The starting design is a minibinder of two helices and a trailing loop, set against a DUF2141 domain-containing protein from Sphingomonadales.

Target: MLKRMLITAACLPLLAAEAAPQQASLHLTFEGLRSQKGSIRLCLWRDSAGYPDCAHGAGATKESVSAANPVIDITGLPPGDYAISAIHDENDNKKLDKSFIGMPTEGVAFSNNAKISFGPPKFDKARFHVEGDTTQTLRMRYFL

Starting binder: DSPEEREMRRLGRISVPVERRVRRAEKILKRDPGNKRAQRRLKAAEREIEKLRSKLKAAKMFL

Structure prediction before any mutation:
């Protein structure tokens, strides 16, 4: 007589899920907006791949907030290093409008208020650590 | 405001009338493609745009 032992499906790979990874929160405030029109559109970047191009950044976490209330809380973040790239999308066309010379015609901002010197700051200049409750205040910059 | 940011704004201000000249010449050429004056004006304005763009380095500056 063939005896089949039922392998209990109670595989305890679930033991690893007993404690959720420590989650972090990021409180963002945007300052220096020239108008309350449209939205602030931002990306959270975990590495330099695709940074700072939020429109095409498939691996970035995308968020938006009304420019009339330029404050956002982002929760459930794994602790670690991030960079932020943001635009003030005043006409709500979901992209950064540029002139013929490649100058933004709308506002831009970067974490750490990293210096803008004829180009976006490098990822490492915008990189900051997120752990627990972290705050960044970003200044919107306009060039036209 | 850093010196670099002030210079970027200056280049932006200079570029506005040049861009206007490009668009005006393009509008004429859309209706009259053989217009030699508009062709010359477009080419001259496009050269000015390229000079300003090279100073900016920022084709990928923004999102």
């Amino acid at each position: 007589m063939l005896k089949r032992m039922l392998i209990t499906a109670a595989c305890l790979p679930l033991l690893a899920a007993e404690a959720a990874p420590q989650q972090a929160s990021l409180h963002l405030t945007f300052e220096g907006l020239r108008s309350q029109k449209g939205s602030i559109r931002l990306c959270l970047w975990r590495d330099s791949a695709g940074y700072p191009d939020c429109a095409h950044g498939a691996g970035a976490t995308k968020e938006s907030v009304s420019a009339a209330n330029p404050v956002i809380d982002i929760t459930g973040l794994p602790p670690g290093d991030y960079a932020i790239s943001a635009i003030h999308d005043e006409n709500d066309n979901k992209k950064l409008d540029k002139s013929f010379i490649g100058m933004p015609t709308e506002g831009v901002a970067f974490s750490n208020n990293a210096k803008i010197s004829f180009g976006p700051p490098k990822f490492d200049k915008a990189r900051f650590h997120v752990e627990g409750d972290t705050t960044q205040t970003l200044r919107m910059r306009y060039f036209l | 405001d850093s010196p670099e940011e002030r210079e970027m704004r200056r280049l932006g201000r200079i570029s506005v009338p040049v861009e206007r000249r490009v668009r005006r010449a393009e509008k004429i050429l859309k209706r009259d493609p053989g217009n030699k004056r508009a062709q010359r004006r477009l080419k001259a304005a496009e050269r000015e745009i390229e000079k300003l763009r090279s100073k900016l380095k920022a084709a990928k500056m923004f999102l």

On the binder's first helix, Glu4 and Glu5 form salt bridges with target Lys115 and Arg141, while Met8 nestles among target Met103, Ile116, Phe118 and Phe143. Both helices meet target Phe100 and Ile101, and the tail reaches target Ile87, Leu96 and Val108.

All structures, and all gains or losses in binding, are computed rather than measured. Each variant is compared with its parent sequence, the best design so far. Changes are always in the binder, and residue numbers above 63 always belong to the target.

## Variant 1

Q: Do E19M, K55W and L63I affect how the binder binds?

A: They seem to: predicted binding weakens sharply. In the parent, helical Glu19 lies against Phe100, Lys55 grazes Phe118, and terminal Leu63 meets target Pro52 and Ile87. The variant cannot be placed reliably, so contacts cannot explain the loss.

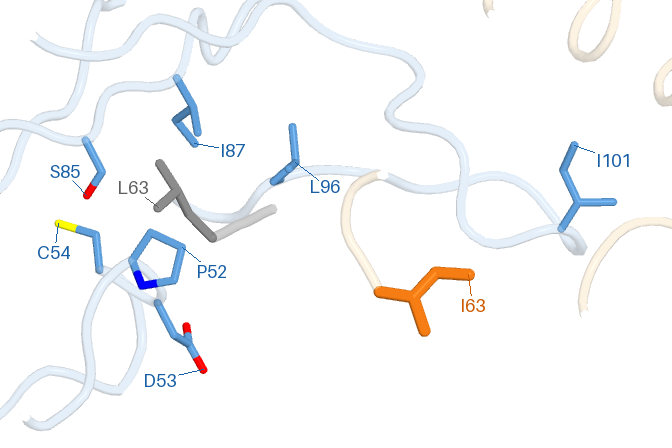
L63I overlaid on the parent's pose near target Pro52, Ile87 and Leu96, with the old side chain gray, the new one orange and target residues blue. Dashes in these pictures mark polar contacts in a single prediction; only those that persist from model to model count as bonds in the text.

## Variant 2

Q: Are S15N, F62M and L63N likely to reinforce the interaction?

A: No, it is predicted to stay about the same, and the parent is kept. Asn15 touches Ile101 as serine did. Position 62 lets go of Leu96, Pro104 and Val108, but the binder shifts and brings Ala59, Lys60 and Asn63 against Phe118, which may compensate.

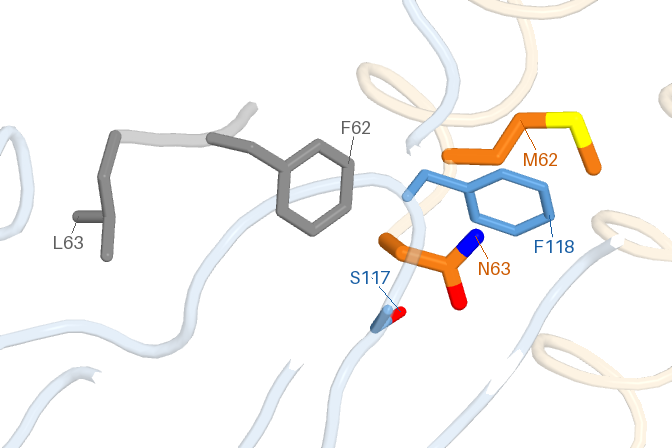
F62M and L63N near target Ser117 and Phe118, with the parent overlaid on the new pose.

## Variant 3

Q: In the model, do S15F, R23L and L56I tighten or loosen the complex?

A: They loosen the modelled complex. All three original residues touch Phe100 or Ile101. A bulky ring replacing little Ser15 might crowd that patch, but without a dependable pose this is conjecture.

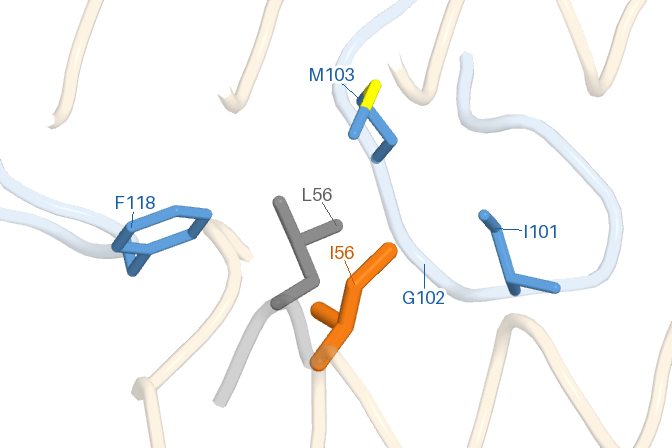
L56I near target Ile101, Met103 and Phe118.

## Variant 4

Q: Which way does predicted affinity move with E19K, L56A and M61Y?

A: Downward. The changes reverse a charge beside Phe100, shorten the leucine touching Ile101, Met103 and Phe118, and enlarge the tail residue at Gly119 and Pro120. No trustworthy pose emerges to show which matters.

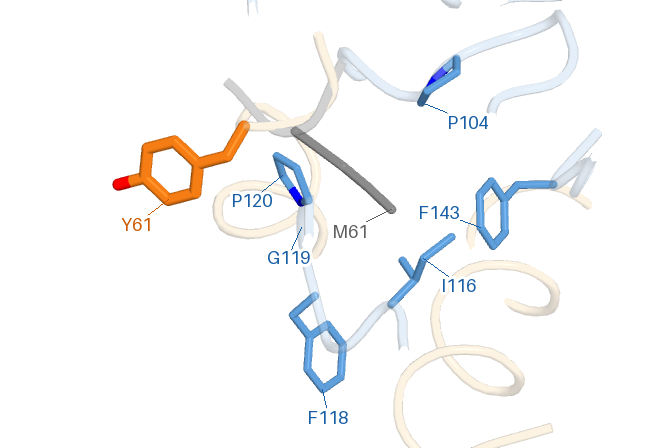
M61Y near target Phe118, Gly119 and Pro120.

## Variant 5

Q: In your view, do M8Y, M61V and F62D make the binder stick better?

A: No, predicted binding stays roughly level, so the starting design remains the parent. Tyr8 keeps methionine's neighbors except Ile116, while positions 61 and 62 disengage. The pose shifts, and new contacts from Ala59 and Leu63 to Phe118 may offset the losses.

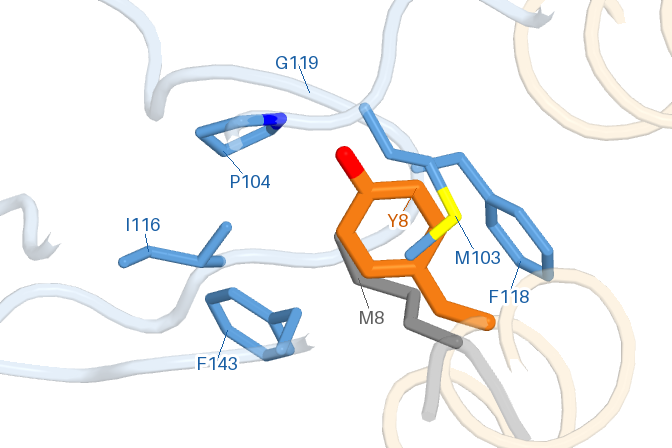
M8Y near target Met103, Phe118 and Phe143.

## Variant 6

Q: Tell me whether E4D, I49K and A58D affect binding.

A: They seem to: predicted binding improves, and this becomes the parent sequence. The shorter Asp4 trades the Lys115 salt bridge for a hydrogen bond to Ser117, and Leu63 gains a backbone hydrogen bond with Lys98. These may outweigh the second helix's losses: position 49 leaves Ile101, and Arg53 drops its bond to Phe100. Asp58 only brushes the target.

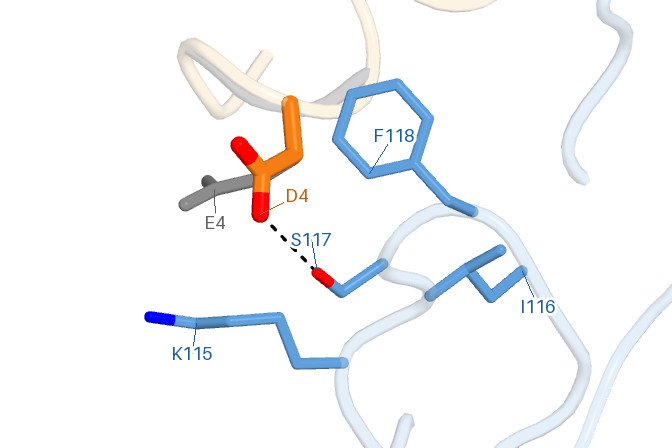
E4D near target Lys115, Ser117 and Phe118.

## Variant 7

Q: Is the interaction likely to be reinforced by K49M and L56I?

A: No, the prediction is that it is undermined. Both new side chains reach Ile101, and Ile56 adds Phe118, yet Leu63 loses its backbone bond with Lys98. Perhaps isoleucine, branched close to the backbone, suits this loop poorly despite the added contact.

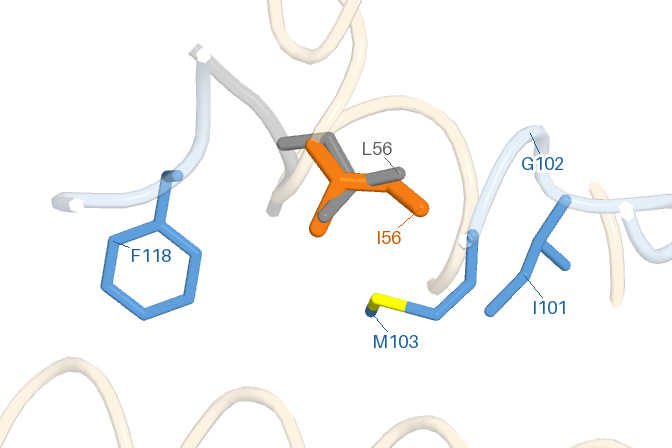
L56I beside target Ile101, Met103 and Phe118.

## Variant 8

Q: Do K49I, M61F and L63I tighten or loosen the modelled complex?

A: They tighten it, and all three carry forward. Phe61 spreads across Pro104, Ile116, Phe118, Gly119 and Pro120 and takes over the backbone bond with Lys98, as Phe62 withdraws. Ile63 settles among Ile87, Leu96, Val108 and Phe110, and Ile49 regains Ile101. The rearranged tail plausibly buries more nonpolar surface.

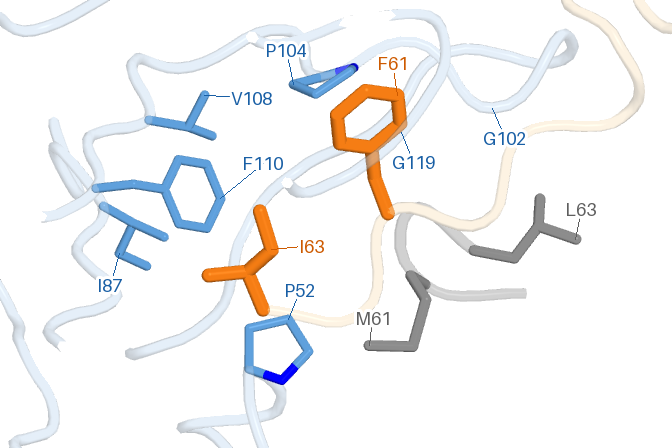
M61F and L63I near target Ile87, Pro104, Val108 and Phe110.

## Variant 9

Q: In which direction do D4L and F61Q move computed affinity?

A: Steeply downward, with no reliable pose. Leucine's side chain cannot reproduce Asp4's hydrogen bond to Ser117, and polar glutamine seems a poor match for Phe61's greasy surroundings. Either could be responsible.

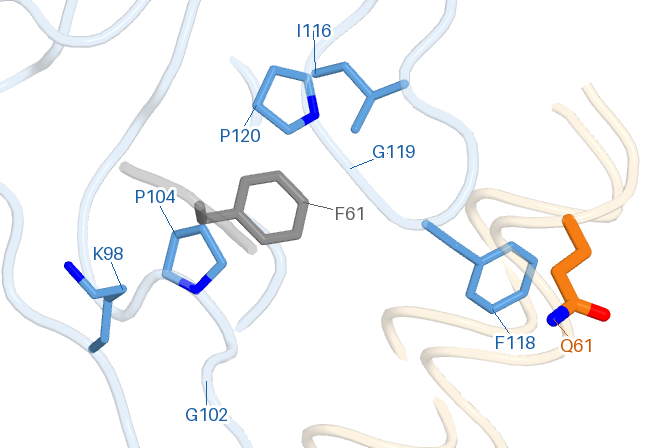
F61Q overlaid on the parent's pose near target Pro104, Ile116 and Phe118.

## Variant 10

Q: Would you expect D1L, E5K and R53E to make the binder stick better?

A: No, predicted binding is much worse, and the binder's placement is uncertain. Asp1 and Glu5 both pair with Arg141 in the parent, whereas Lys5 may repel it. Glutamate also cannot donate Arg53's hydrogen bond to the Phe100 backbone.

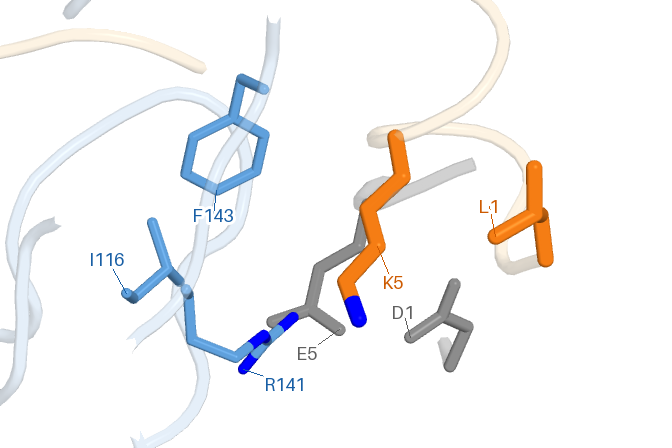
E5K and D1L near target Arg141 and Phe143.

## Variant 11

Q: Do D4V and R13Q have any effect on binding?

A: Apparently so: predicted binding weakens greatly. Val4 still touches Ser117 and Phe118 but loses the hydrogen bond, and the tail sheds contacts with Phe118 and Leu96. Position 13 only skims Leu144 either way, making the lost aspartate the likelier cause.

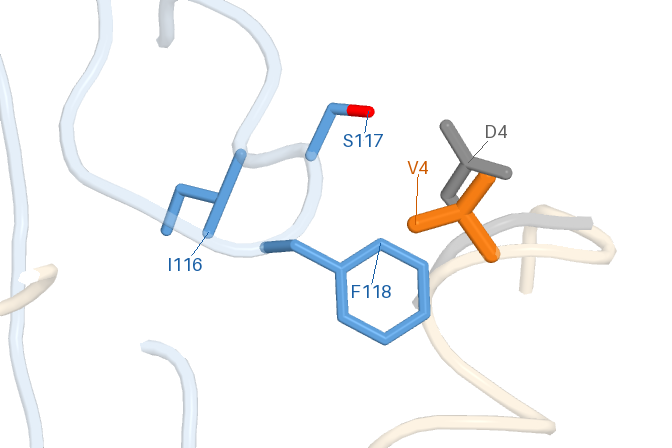
D4V near target Ile116, Ser117 and Phe118.

## Variant 12

Q: Are L56Y and F61R likely to strengthen the interaction?

A: No, they are predicted to weaken it. Tyr56 keeps leucine's partners, but Arg61 retains only Pro120, and Ile63 slips from Leu96, Val108 and Phe110. A charge in this nonpolar site probably unseats the tail.

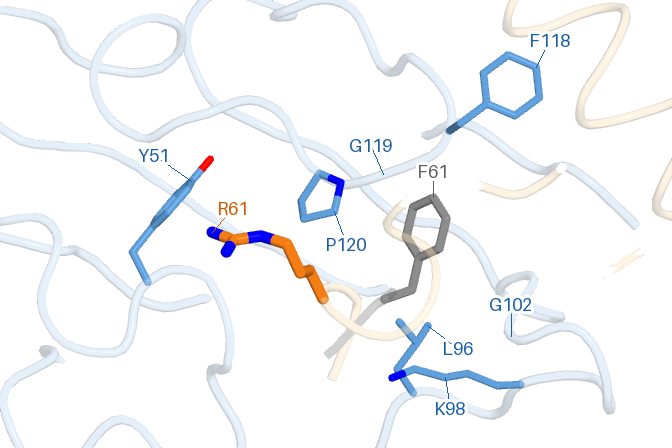
F61R near target Lys98, Phe118 and Pro120.

## Variant 13

Q: Is the modelled complex tighter or looser with D1H, E5G and E19K?

A: Far looser. Positions 1 and 5 lose their salt bridges to Arg141, and Asp4 pairs with it instead, leaving Ser117 and Phe118. Lys19 lacks glutamate's bond to the Phe100 backbone. New backbone bonds with Ile116 and Ser117 apparently cannot make up the difference.

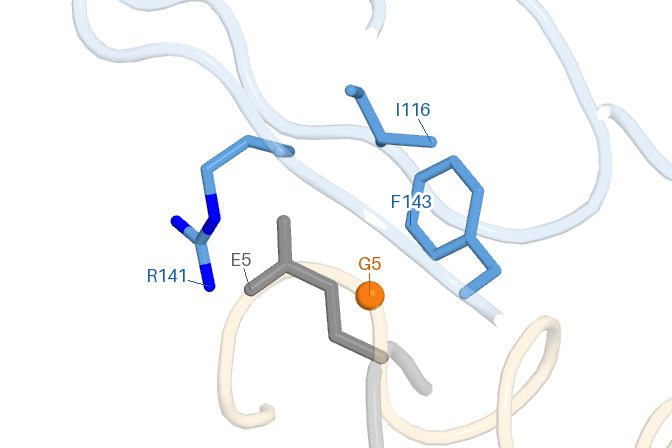
E5G near target Ile116, Arg141 and Phe143.

## Variant 14

Q: Where does predicted affinity go with E26R and F62S?

A: Upward, giving a new parent sequence. Ser62 rests against target Asp53, which phenylalanine only grazed, and Arg26 on the first helix just reaches Phe100. Replacing an underused hydrophobic ring beside an acid may help, though these small contact differences explain little.

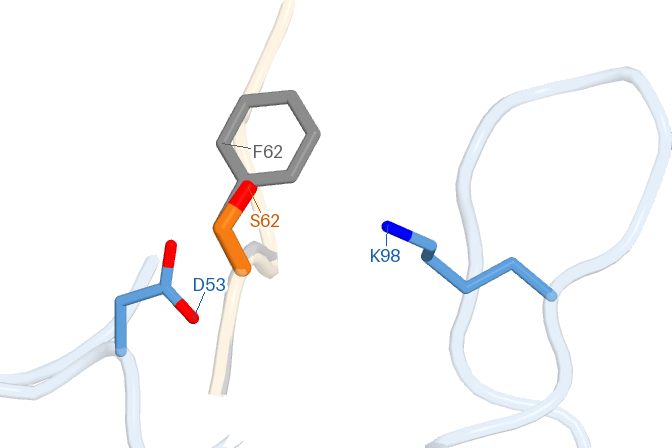
F62S near target Asp53 and Lys98.

## Variant 15

Q: Do you think E5D and F61M improve the binder's grip?

A: No, predicted binding is far worse. Asp5 keeps the Arg141 salt bridge, but Met61 misses Phe118, as do Leu56 and Ala59. Thinner packing around that ring may be costly even though the tail gains backbone hydrogen bonds; the shorter acid could also contribute.

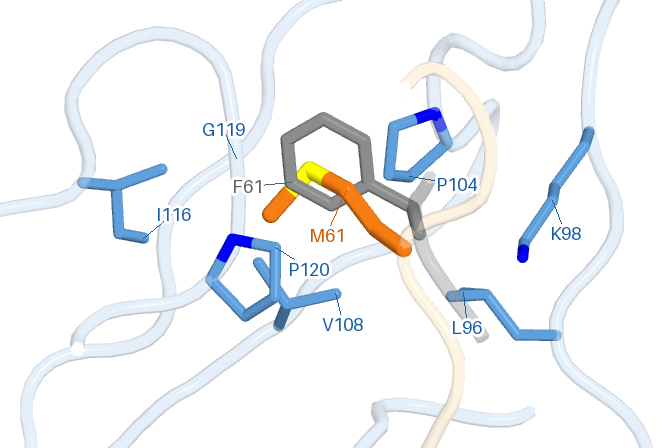
F61M near target Pro104, Ile116 and Pro120.

## Variant 16

Q: Tell me whether R23K, A25L, K57H and K60G alter binding.

A: They seem to: predicted binding improves, and all four are kept. His57 stays against Phe118 and adds hydrogen bonds to the backbones of Ser117 and Phe118, perhaps helped by flexible Gly60. On the first helix, Leu11 now meets Phe118, Lys23 preserves the Phe100 contact, and Leu25 makes no lasting contact.

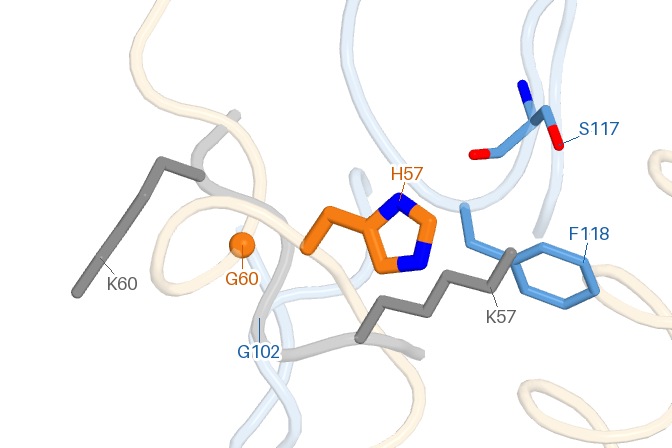
K57H and K60G near target Gly102, Ser117 and Phe118, with the parent overlaid on the new pose.

## Variant 17

Q: Is the interaction likely to be reinforced by R9K, E19F and K55I?

A: No, the model has it badly undermined. Lys9 and Phe19 still touch Phe143 and Phe100, but lose the hydrogen bonds to the backbones of Tyr142 and Phe100. His57's bond to Ser117 also goes. Ile55's closer contact with Phe118 seems a poor exchange.

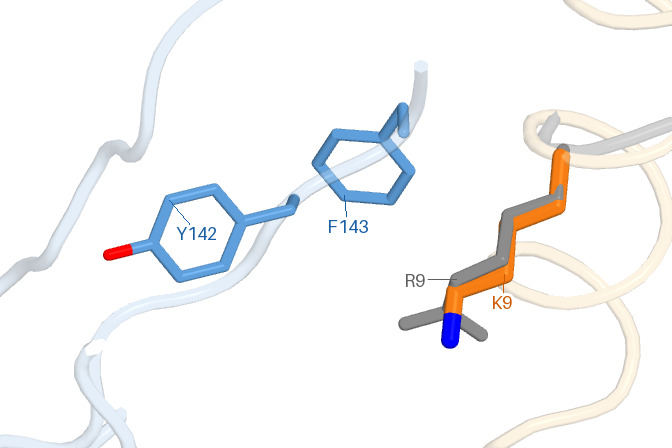
R9K near target Tyr142 and Phe143.

## What the predictions favor

The best design is variant 16, predicted to bind far better than the start: DSPDEREMRRLGRISVPVERRVKRLRKILKRDPGNKRAQRRLKAAEREIEKLRSKLHDAGFSI

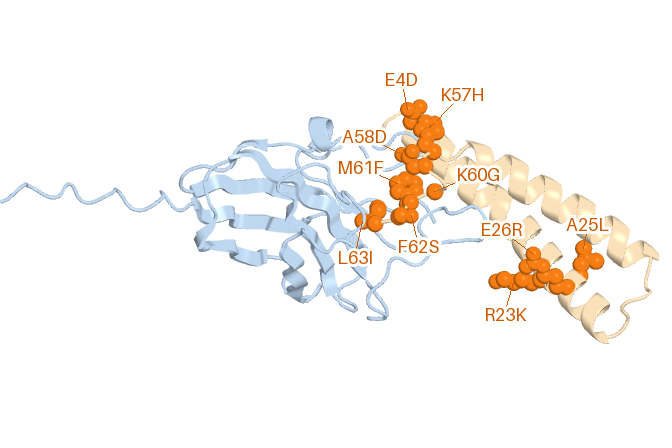
The final complex, with the target pale blue, the binder pale orange and side chains that differ from the start as orange spheres.

Because changes always come in groups, preferences at single positions are inferences. On the binder's first helix, the predictions favor polar anchors: Asp4 for target Ser117 and Lys115, Glu5 for Arg141, and Arg9 and Glu19 for the backbones of Tyr142 and Phe100.

They favor nonpolar side chains over the target's greasy patches, with Met8 and Leu56 against Met103 and Phe118, and Val22 and Ile49 against Phe100, although position 8 tolerates tyrosine and position 49 lysine. In the tail, they favor hydrogen-bonding His57, aromatic Phe61 between Pro104 and Phe118, small polar Ser62, and aliphatic Ile63 by Val108 and Phe110.

They argue against removing the acids near the binder's N-terminus, replacing Glu19 or Leu56, or giving up the Phe61 ring once it is seated. Extra hydrophobic contact alone is no assurance of better predicted binding, especially when it costs a hydrogen bond.